Scientist: The target is a hydrogenase from unclassified Candidatus Bathyarchaeota, possibly just one domain of it.

Target sequence: MCLAVPGLVESVAGRTAVVDFGGVKREAVVDLMEPGAVKPGVYVLVHTGFVIQILDRREAEETLELWREVLRNVEPYGEL

Starting antibody Fv, numbered sequentially along each chain: VH: QVQLQESGPGLVAPSQSLSITCTVSGFSFTDAFDNWVRQPPGKGLEWLGMINSGGARLYNSALKSRLSISKDNSKSQVFLKMNSLHTDDTARYYCARNEGPDGYYWGQGTTLTVSS VL: DIVLTQSPASLSASVGETVTITCRASGNVLKLFAWYQQKQGKSPQLLVYYIDKLADGVPSRFSGSGSGTQYSLKINSLQPDDFGSYYCQHFFLAPITFGGGTKLEIK

Computed backbone of the complex, before any changes:
Amino acid sequence: MCLAVPGLVESVAGRTAVVDFGGVKREAVVDLMEPGAVKPGVYVLVHTGFVIQILDRREAEETLELWREVLRNVEPYGEL
Amino acid sequence: QVQLQESGPGLVAPSQSLSITCTVSGFSFTDAFDNWVRQPPGKGLEWLGMINSGGARLYNSALKSRLSISKDNSKSQVFLKMNSLHTDDTARYYCARNEGPDGYYWGQGTTLTVSS
Amino acid sequence: DIVLTQSPASLSASVGETVTITCRASGNVLKLFAWYQQKQGKSPQLLVYYIDKLADGVPSRFSGSGSGTQYSLKINSLQPDDFGSYYCQHFFLAPITFGGGTKLEIK
């Protein structure tokens, strides 16, 4: 089992997106989403290197708050 | 394809410590998460914690003070240690690996009995 | 912690019937929700992930549904091989939790 990470889409090129996870940027595959649905400026959940869900504003705010709590409990601190 | 196998002591006295090893074999993707899950006899599943490929760890908060998860990537092994055992820790202990969206793999589990 | 409340705890049904098992989450788990089957003496096996995606090799008579806090597993045309225990599971945030289980017995 793997945790999903919320992030902000910075760019999309082909089948990949660059996602910003609070200053750390990683690529994620968008093949599981409808074509064109992943765009710069939307919030997403990334699981196992794949974008699995687009978050609306409320979902994004709630998820980011909860994710910050997870990071406080990771050993070493903040290292996900 | 990916196979996991747990090995552990079987029987341990109360107040002692548990060490269980999960050995992972077969083809594997790059970013994997390994989890420990236990199941007391006739009861449900309880997640204990996880470790990612980089060694970052997250524990069930109710058990965190007694748990340690570590790994040796060169041997494809993941380790669970649990201190201060009580009879309530009697359970089947599983390791499980998640690789990709649908890559969910479980070991057969190993039974731990905590008894005097 | 997100608590998963699974119902019913046990269920008896005949071959050929359709059954539904439900799982209620104490908080929104988004798409990070799965169903497992466990036969007696065996490890759990994934049936459904991301709410409604069938794991490889799972027959199409299994289906998952739900959103937010309410989720269901449906088994159409129940077969003898389907008896065993079923668990819902979320993996949105730690701790990862499972439902209490549903024991399915074939009459």
């Amino acid at each position: 089992m793997c945790l999903a990470v919320p992030g902000l889409v910075e760019s999309v090129a082909g089948r990949t997106a660059v996602v910003d996870f609070g200053g750390v940027k990683r690529e994620a595959v968008v093949d599981l989403m409808e074509p064109g649905a992943v765009k710069p400026g939307v919030y997403v959940l990334v699981h196992t290197g794949f974008v699995i869900q687009i978050l609306d504003r409320r979902e994004a705010e709630e998820t980011l708050e909860l994710w910050r709590e997870v990071l406080r409990n990771v050993e070493p601190y903040g290292e996900l | 394809q990916v196979q996991l196998q747990e090995s552990g002591p079987g029987l341990v006295a109360p107040s002692q410590s548990l060490s269980i090893t999960c050995t992972v074999s077969g083809f594997s993707f790059t970013d994997a998460f390994d989890n420990w899950v236990r199941q007391p006899p006739g009861k449900g599943l309880e997640w204990l914690g996880m470790i990612n490929s980089g060694g970052a760890r997250l524990y069930n908060s109710a058990l965190k003070s007694r748990l340690s998860i570590s790994k040796d990537n060169s041997k494809s092994q993941v380790f669970l240690k649990m201190n201060s055992l009580h009879t309530d820790d009697t359970a089947r202990y599983y390791c499980a690996r998640n690789e990709g969206p649908d890559g969910y793999y479980w070991g057969q589990g190993t039974t731990l009995t905590v008894s005097s | 912690d997100i608590v998963l409340t699974q119902s019913p705890a046990s269920l008896s049904a005949s071959v050929g019937e359709t059954v539904t098992i439900t799982c209620r989450a104490s908080g929104n788990v988004l798409k990070l929700f799965a169903w497992y089957q466990q036969k007696q003496g065996k490890s759990p096996q994934l049936l459904v992930y991301y709410i409604d995606k069938l794991a490889d090799g799972v027959p199409s008579r299994f289906s998952g549904s739900g959103s937010g806090t309410q989720y269901s597993l449906k088994i159409n045309s129940l077969q003898p091989d389907d008896f065993g225990s079923y668990y819902c599971q979320h993996f949105f945030l730690a701790p990862i939790t499972f439902g209490g289980g549903t024991k399915l017995e074939i009459k």

Every structure and binding outcome here is a computed prediction rather than an assay result.

The first round puts leucine in place of heavy Phe33. What is the predicted effect on binding?

Colleague: Decline, and a large one. Leucine rests against the target's Cys2, as the ring does, but heavy Asn98 loses its hydrogen bond to the Cys2 backbone. The replacement may unsettle its neighbours around the target's N-terminus.

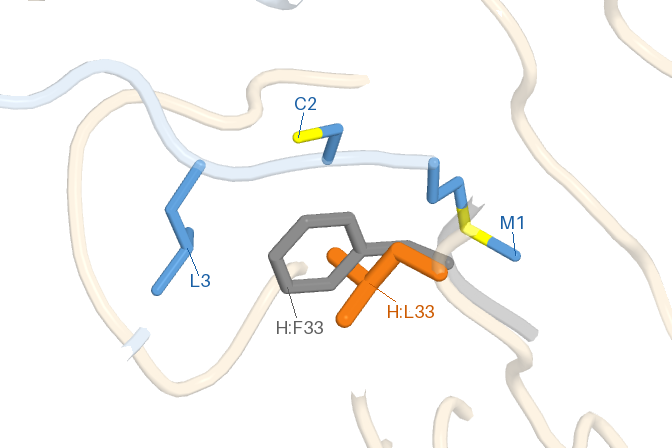
Leucine in place of heavy Phe33 near the target's Met1, Cys2 and Leu3, with the old side chain gray, the new one orange and target residues blue. The close-ups each come from a single predicted structure, whose polar contacts are dashed; the text follows the consensus of the predictions, so the two can differ.

Scientist: With isoleucine in place of light Phe92, is binding predicted to be tighter than for the running best, our starting design?

Colleague: Yes, tighter, so this becomes the running best. Phenylalanine lies against the target's helical Thr63 and Leu66, while isoleucine keeps only Leu66. Heavy Met50 also loses the target's Leu3, and light Leu93 loses its Val70. A compact hydrophobic side chain may sit more comfortably beside the helix, but these losses don't explain the gain.

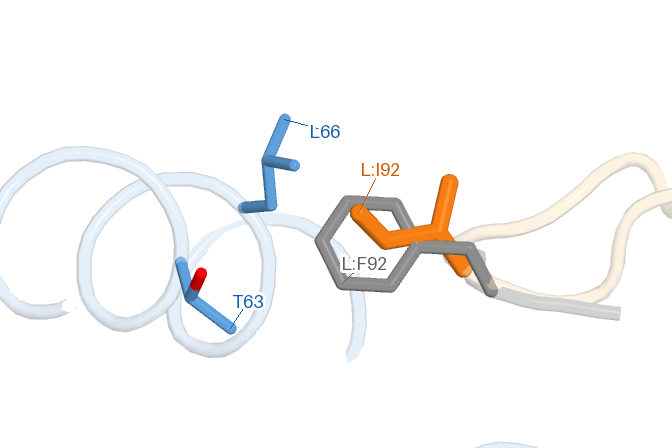
Isoleucine in place of light Phe92, with the target's Thr63 and Leu66.

Scientist: Take valine in place of light Lys31, tyrosine in place of light Leu32 and isoleucine in place of light Ala94. Is that predicted to bind worse than the running best?

Colleague: Yes, far worse, and the variant can't be placed on the target reliably. In the running best, Lys31 lies along the target's Gln53 and hydrogen-bonds to it through its own backbone. Leu32 meets the target's Ala4 and Leu45, and Ala94 grazes its Leu3 and Val70. Added bulk at light 32 or 94 could cause crowding, but no replacement can be singled out.

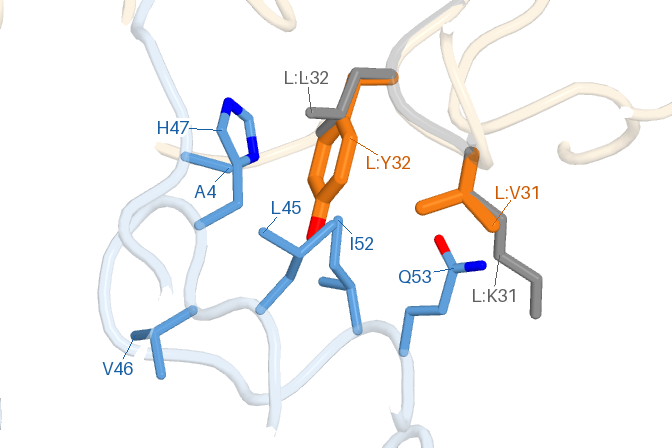
Tyrosine in place of light Leu32 and valine in place of light Lys31, laid onto the earlier design's pose, with the target's Ala4, Leu45, Val46, His47, Ile52 and Gln53.

Scientist: What verdict describes the modelled effect of isoleucine in place of heavy Gly55?

Colleague: Decline. Glycine only brushes the target's Glu75 and Pro76, and isoleucine only brushes Pro76 and Tyr77. Heavy Ile51 and Arg57 do reach Tyr77, and Arg57 gains a salt bridge to Glu75, so the contacts don't account for the drop. Perhaps a branched, greasy side chain suits this spot in CDR-H2 poorly.

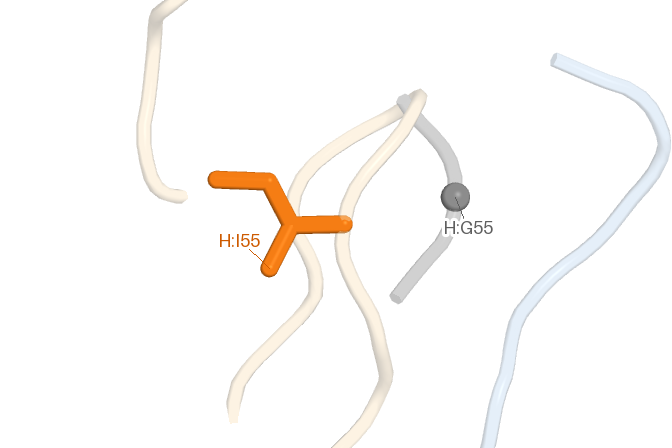
Isoleucine in place of heavy Gly55, with the old binder laid onto the new pose and no target residue near enough to be drawn.

Scientist: Now lysine in place of heavy Arg57, arginine in place of heavy Tyr59 and valine in place of light Ile92. Is tighter binding expected than for the running best?

Colleague: No, far less tight. Lys57 preserves the backbone hydrogen bond and packing with the target's Glu75, and Arg59 trades tyrosine's packing on that glutamate for a salt bridge. The shorter Val92 only skims the target's Leu3 and Leu66, where isoleucine sits firmly on Leu66. Lost hydrophobic packing may outweigh the new charge pair, though the three changes can't be separated.

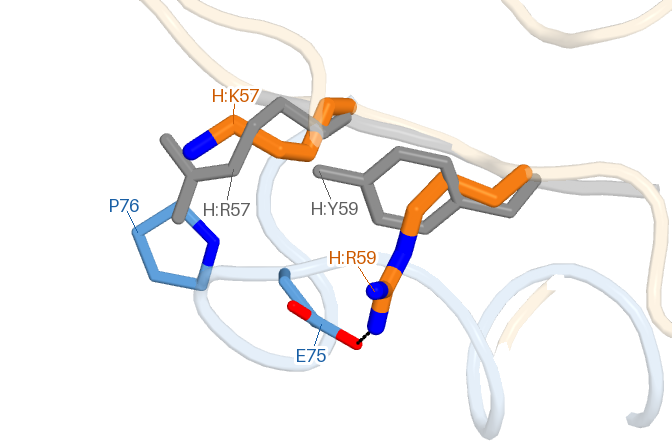
Lysine in place of heavy Arg57 and arginine in place of heavy Tyr59, with the target's Glu75 and Pro76.

Scientist: Does tyrosine in place of heavy Asn35 make predicted binding worse than the running best's?

Colleague: Yes, much worse. Asparagine both hydrogen-bonds to the backbone of the target's Met1 and packs against that residue. Tyrosine keeps only the bond. Met1 loses heavy Val37, heavy Trp106 and light Ile96, and meets light Tyr36 and Leu46 instead. The large ring seems to displace the methionine from its hydrophobic pocket between the two chains.

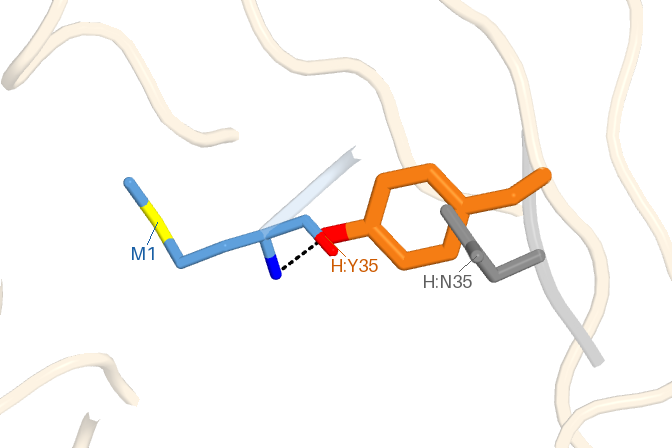
Tyrosine in place of heavy Asn35, with the target's Met1.

Scientist: Consider threonine in place of heavy Phe33, threonine in place of heavy Asn98 and alanine in place of light Leu32. What is the predicted consequence?

Colleague: Improvement, and all three carry forward in the running best. Asn98 packs against the target's Met1 and Cys2, whereas Thr98 packs against Met1 and hydrogen-bonds to its backbone. Thr33 gives up the ring's hold on Cys2, and Ala32 hardly reaches the target's Ala4 and Leu45, which leucine contacts. Light Phe91 gains packing and a backbone-to-backbone hydrogen bond with Ala4. Heavy Leu58 picks up the target's Val70, while light Ile92 lets go of its Leu66.

Smaller side chains may let the target's N-terminal segment settle in, though no single replacement gets the credit. The ring at heavy 33 is evidently dispensable in this combination, so the leucine result can't be read as a general need for an aromatic.

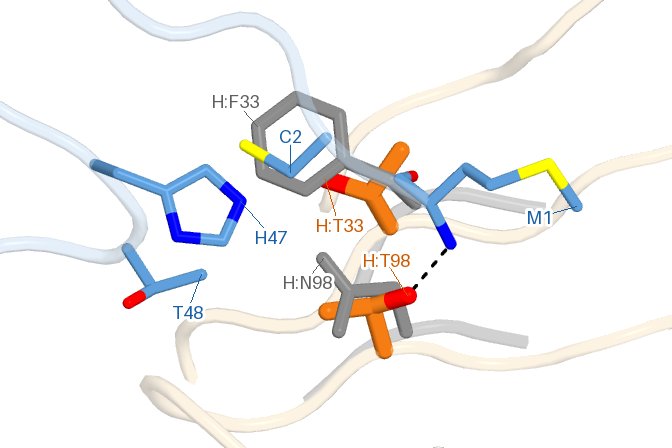
Threonine in place of both heavy Asn98 and heavy Phe33, with the target's Met1, Cys2, His47 and Thr48.

Scientist: With tyrosine in place of heavy Arg57, aspartate in place of light Tyr50 and methionine in place of light Leu93, is the variant predicted to bind more tightly than the running best?

Colleague: No, less tightly. Tyr57 retains the contacts with the target's Glu75, and Met93 retains its Leu66. Asp50 still touches the target's Ile52 but loses tyrosine's hydrogen bond and packing with His47. That is a plausible cause, though not an isolated one, and heavy Leu58 and Tyr59 also slip off the target's Val70 and Glu75, respectively.

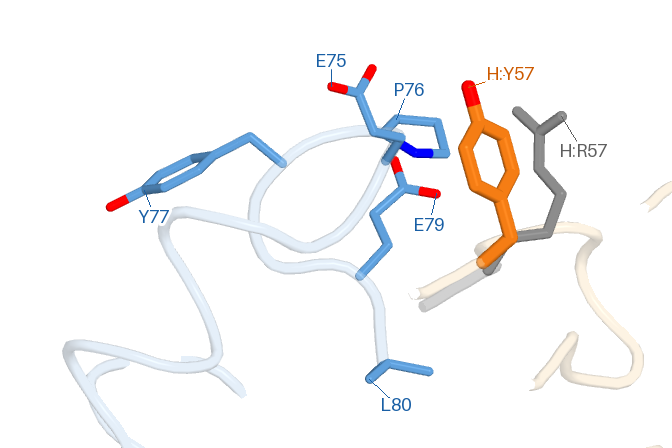
Tyrosine in place of heavy Arg57, with the target's Glu75, Pro76, Tyr77, Glu79 and Leu80.

Scientist: Is leucine in place of light Ile92 expected to bind worse than the running best?

Colleague: No, they're comparable, and isoleucine stays. In the running best it now lies against the target's Leu45 and Thr63, and leucine does the same. This spot seems to accept either shape of a medium-sized hydrophobic side chain.

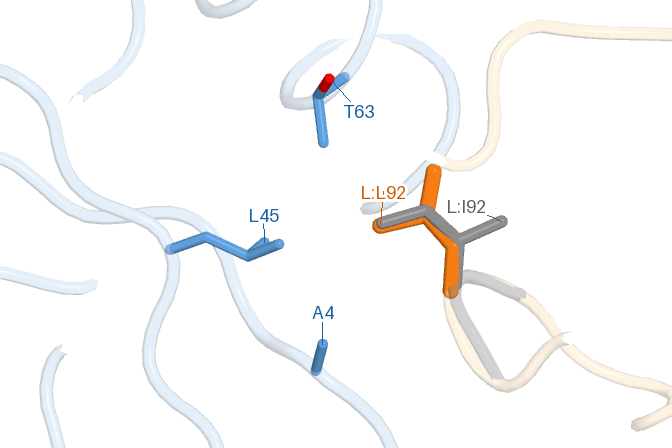
Leucine in place of light Ile92, with the target's Ala4, Leu45 and Thr63.

Scientist: Give me a verdict on the predicted change with asparagine in place of heavy Arg57.

Colleague: None, so arginine remains. It has a backbone hydrogen bond and packing with the target's Glu75, while asparagine makes no lasting contact. Heavy Leu58 also comes away from the target's Val70, Asn73 and Val74. Since so much can go at no apparent cost, this edge of the interface probably contributes little.

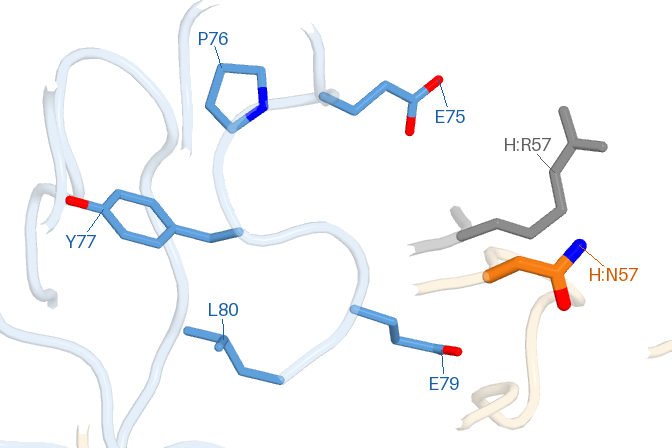
Asparagine in place of heavy Arg57, with the target's Glu75, Pro76, Tyr77, Glu79 and Leu80.

Scientist: Does aspartate in place of heavy Gly55 give tighter modelled binding than the running best?

Colleague: No, about as tight, and it isn't kept. Both residues only graze the target around Glu75 and Pro76, although heavy Ala56 gains the target's Leu80. The position can apparently take a side chain, and a small polar one may suit it better than isoleucine, though the two are tried in different backgrounds.

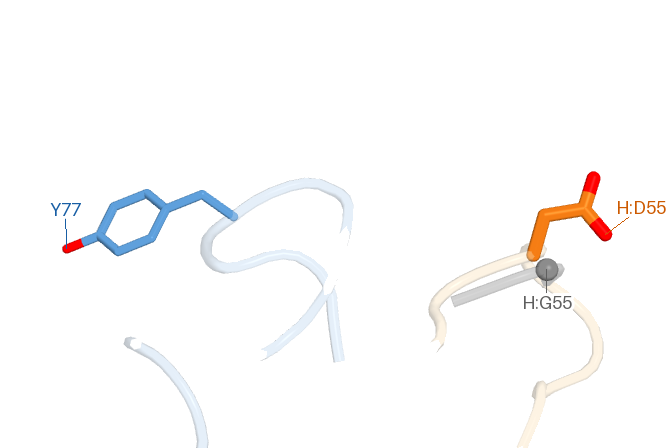
Aspartate in place of heavy Gly55, with the target's Tyr77.

Scientist: Is predicted binding worse than the running best's with tyrosine in place of light Phe91?

Colleague: No, it's similar, and phenylalanine stays. Both rings lie against the target's His47, and both residues make the backbone hydrogen bond with its Ala4. Other packing shifts from Ala4 to Leu3. The added hydroxyl finds no hydrogen-bond partner on the target, which may be why it brings nothing.

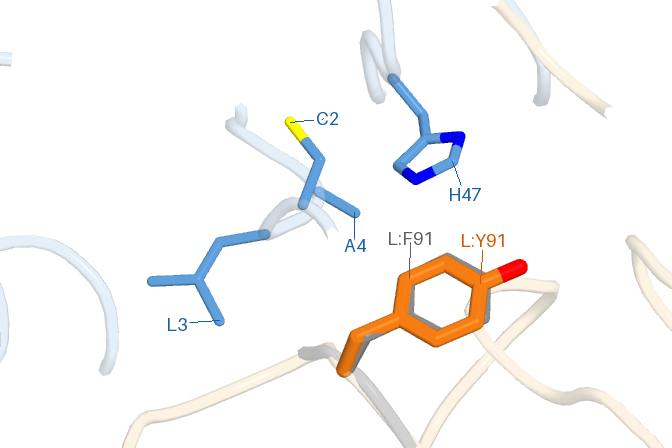
Tyrosine in place of light Phe91, with the target's Cys2, Leu3, Ala4 and His47.

Scientist: Try methionine in place of heavy Ala56, phenylalanine in place of heavy Tyr59 and lysine in place of heavy Thr98. What is the computed change in binding?

Colleague: None, and the running best stands. Met56 leans on the target's Val74, which alanine scarcely reaches, and Phe59 meets its Glu75 as tyrosine does. Lys98 gives up the hydrogen bond to the target's Met1 but stretches along Met1, Cys2 and Thr48. Gains and losses may cancel, or each change may matter little.

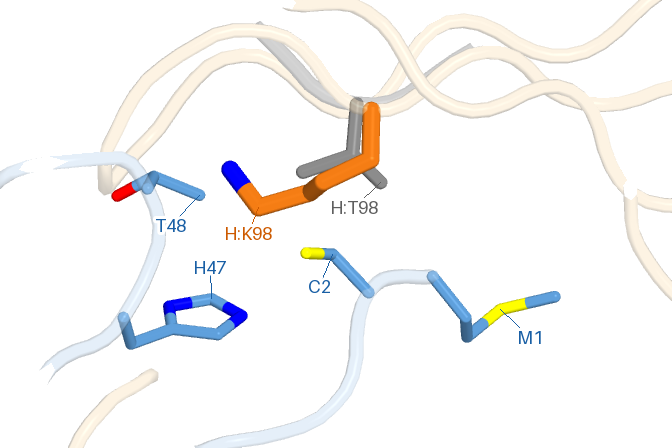
Lysine in place of heavy Thr98, with the target's Met1, Cys2, His47 and Thr48.

Scientist: With glycine in place of light Leu93, is tighter binding predicted than for the running best?

Colleague: Yes, tighter, and glycine joins the running best. Leucine presses on the target's Leu66, whereas glycine only grazes its Leu3 and Val70. Light Ile92 takes over the Leu66 contact, heavy Thr98 gains the target's Cys2, and heavy Ala56 gains its Glu79, while heavy Arg57 stops packing against Glu75. Removing the side chain may give CDR-L3 the room or flexibility to fit against the helix.

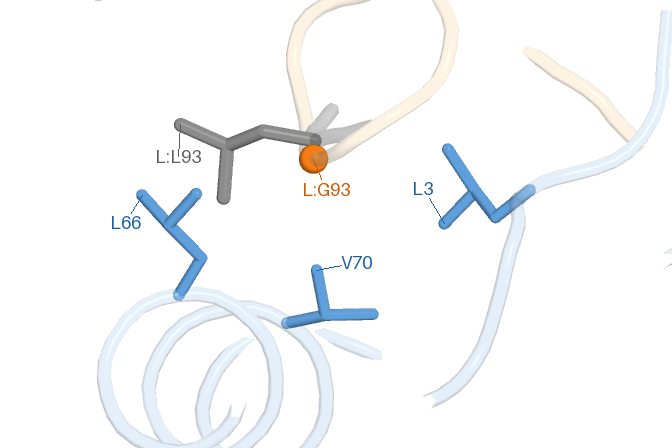
Glycine in place of light Leu93, with the target's Leu3, Leu66 and Val70.

Scientist: Is threonine in place of light Ala94 modelled as worse than the running best?

Colleague: No, they're about level, so alanine stays. Threonine contacts the target's Glu69 and Val70, where alanine just skims Leu3 and Val70. Heavy Arg57 gains a hydrogen bond to the target's Pro76 backbone, and heavy Ala56 loses its Glu79. There seems to be room for a small side chain here, but little reward.

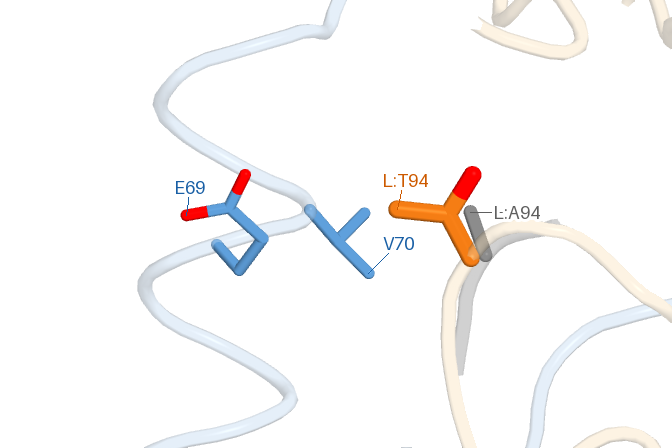
Threonine in place of light Ala94, with the target's Glu69 and Val70.

Scientist: And a verdict on the predicted effect of glutamine in place of heavy Gly100?

Colleague: None, so glycine remains. Neither residue does more than brush the target's Thr48, suggesting that the added side chain finds nothing useful to hold.

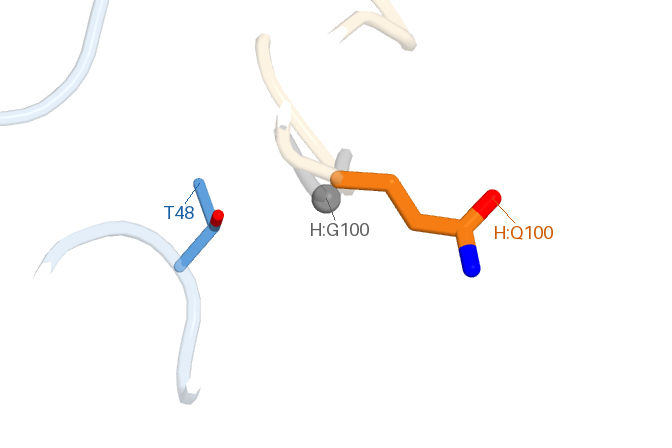
Glutamine in place of heavy Gly100, with the target's Thr48.

Scientist: Which design comes out best overall?

Colleague: The one with heavy Thr33 and Thr98 and light Ala32, Ile92 and Gly93. It is predicted to bind far better than the starting design, with a confidently modelled interface.

Final sequence: VH: QVQLQESGPGLVAPSQSLSITCTVSGFSFTDATDNWVRQPPGKGLEWLGMINSGGARLYNSALKSRLSISKDNSKSQVFLKMNSLHTDDTARYYCARTEGPDGYYWGQGTTLTVSS VL: DIVLTQSPASLSASVGETVTITCRASGNVLKAFAWYQQKQGKSPQLLVYYIDKLADGVPSRFSGSGSGTQYSLKINSLQPDDFGSYYCQHFIGAPITFGGGTKLEIK

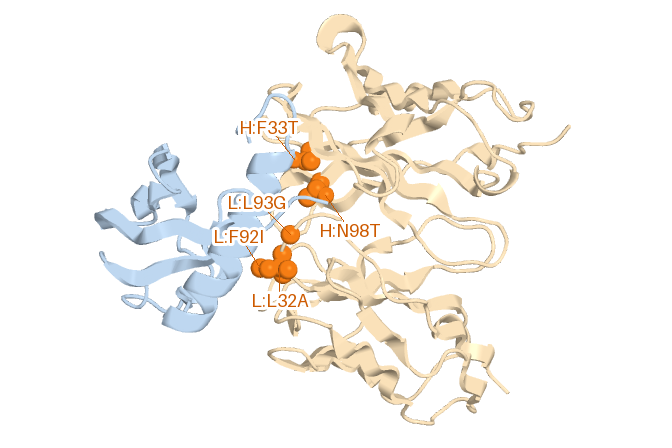
The whole final complex, with the target pale blue, the binder pale orange and side chains that differ from the start as orange spheres.

Scientist: So what does this target want from a binder?

Colleague: The predictions favor, above all, a snug pocket for the target's Met1. Heavy Val37 and Trp106 and light Gln89, Ile96 and Phe98 line it, while the small polar heavy Asn35 and Thr98 hydrogen-bond to the methionine's backbone.

They also favor aromatic rings at light 50 and 91 against the target's His47, with light 91 bonding to the Ala4 backbone. Light 92 does best with isoleucine or leucine facing the target's Leu45 and helix, and light 93 with glycine. Small residues at heavy 33 and light 32 do well together with heavy Thr98. CDR-H2 contacts around the target's Glu75 look more negotiable, and variants that add salt bridges there show no predicted gain.

The changes to avoid are a large ring at heavy 35, isoleucine at heavy 55 and leucine alone at heavy 33. Bulk at light 32 and loss of the light Tyr50 ring are suspect too, though they appear only in combinations. Throughout, the predictions favor a good fit over simply adding contacts.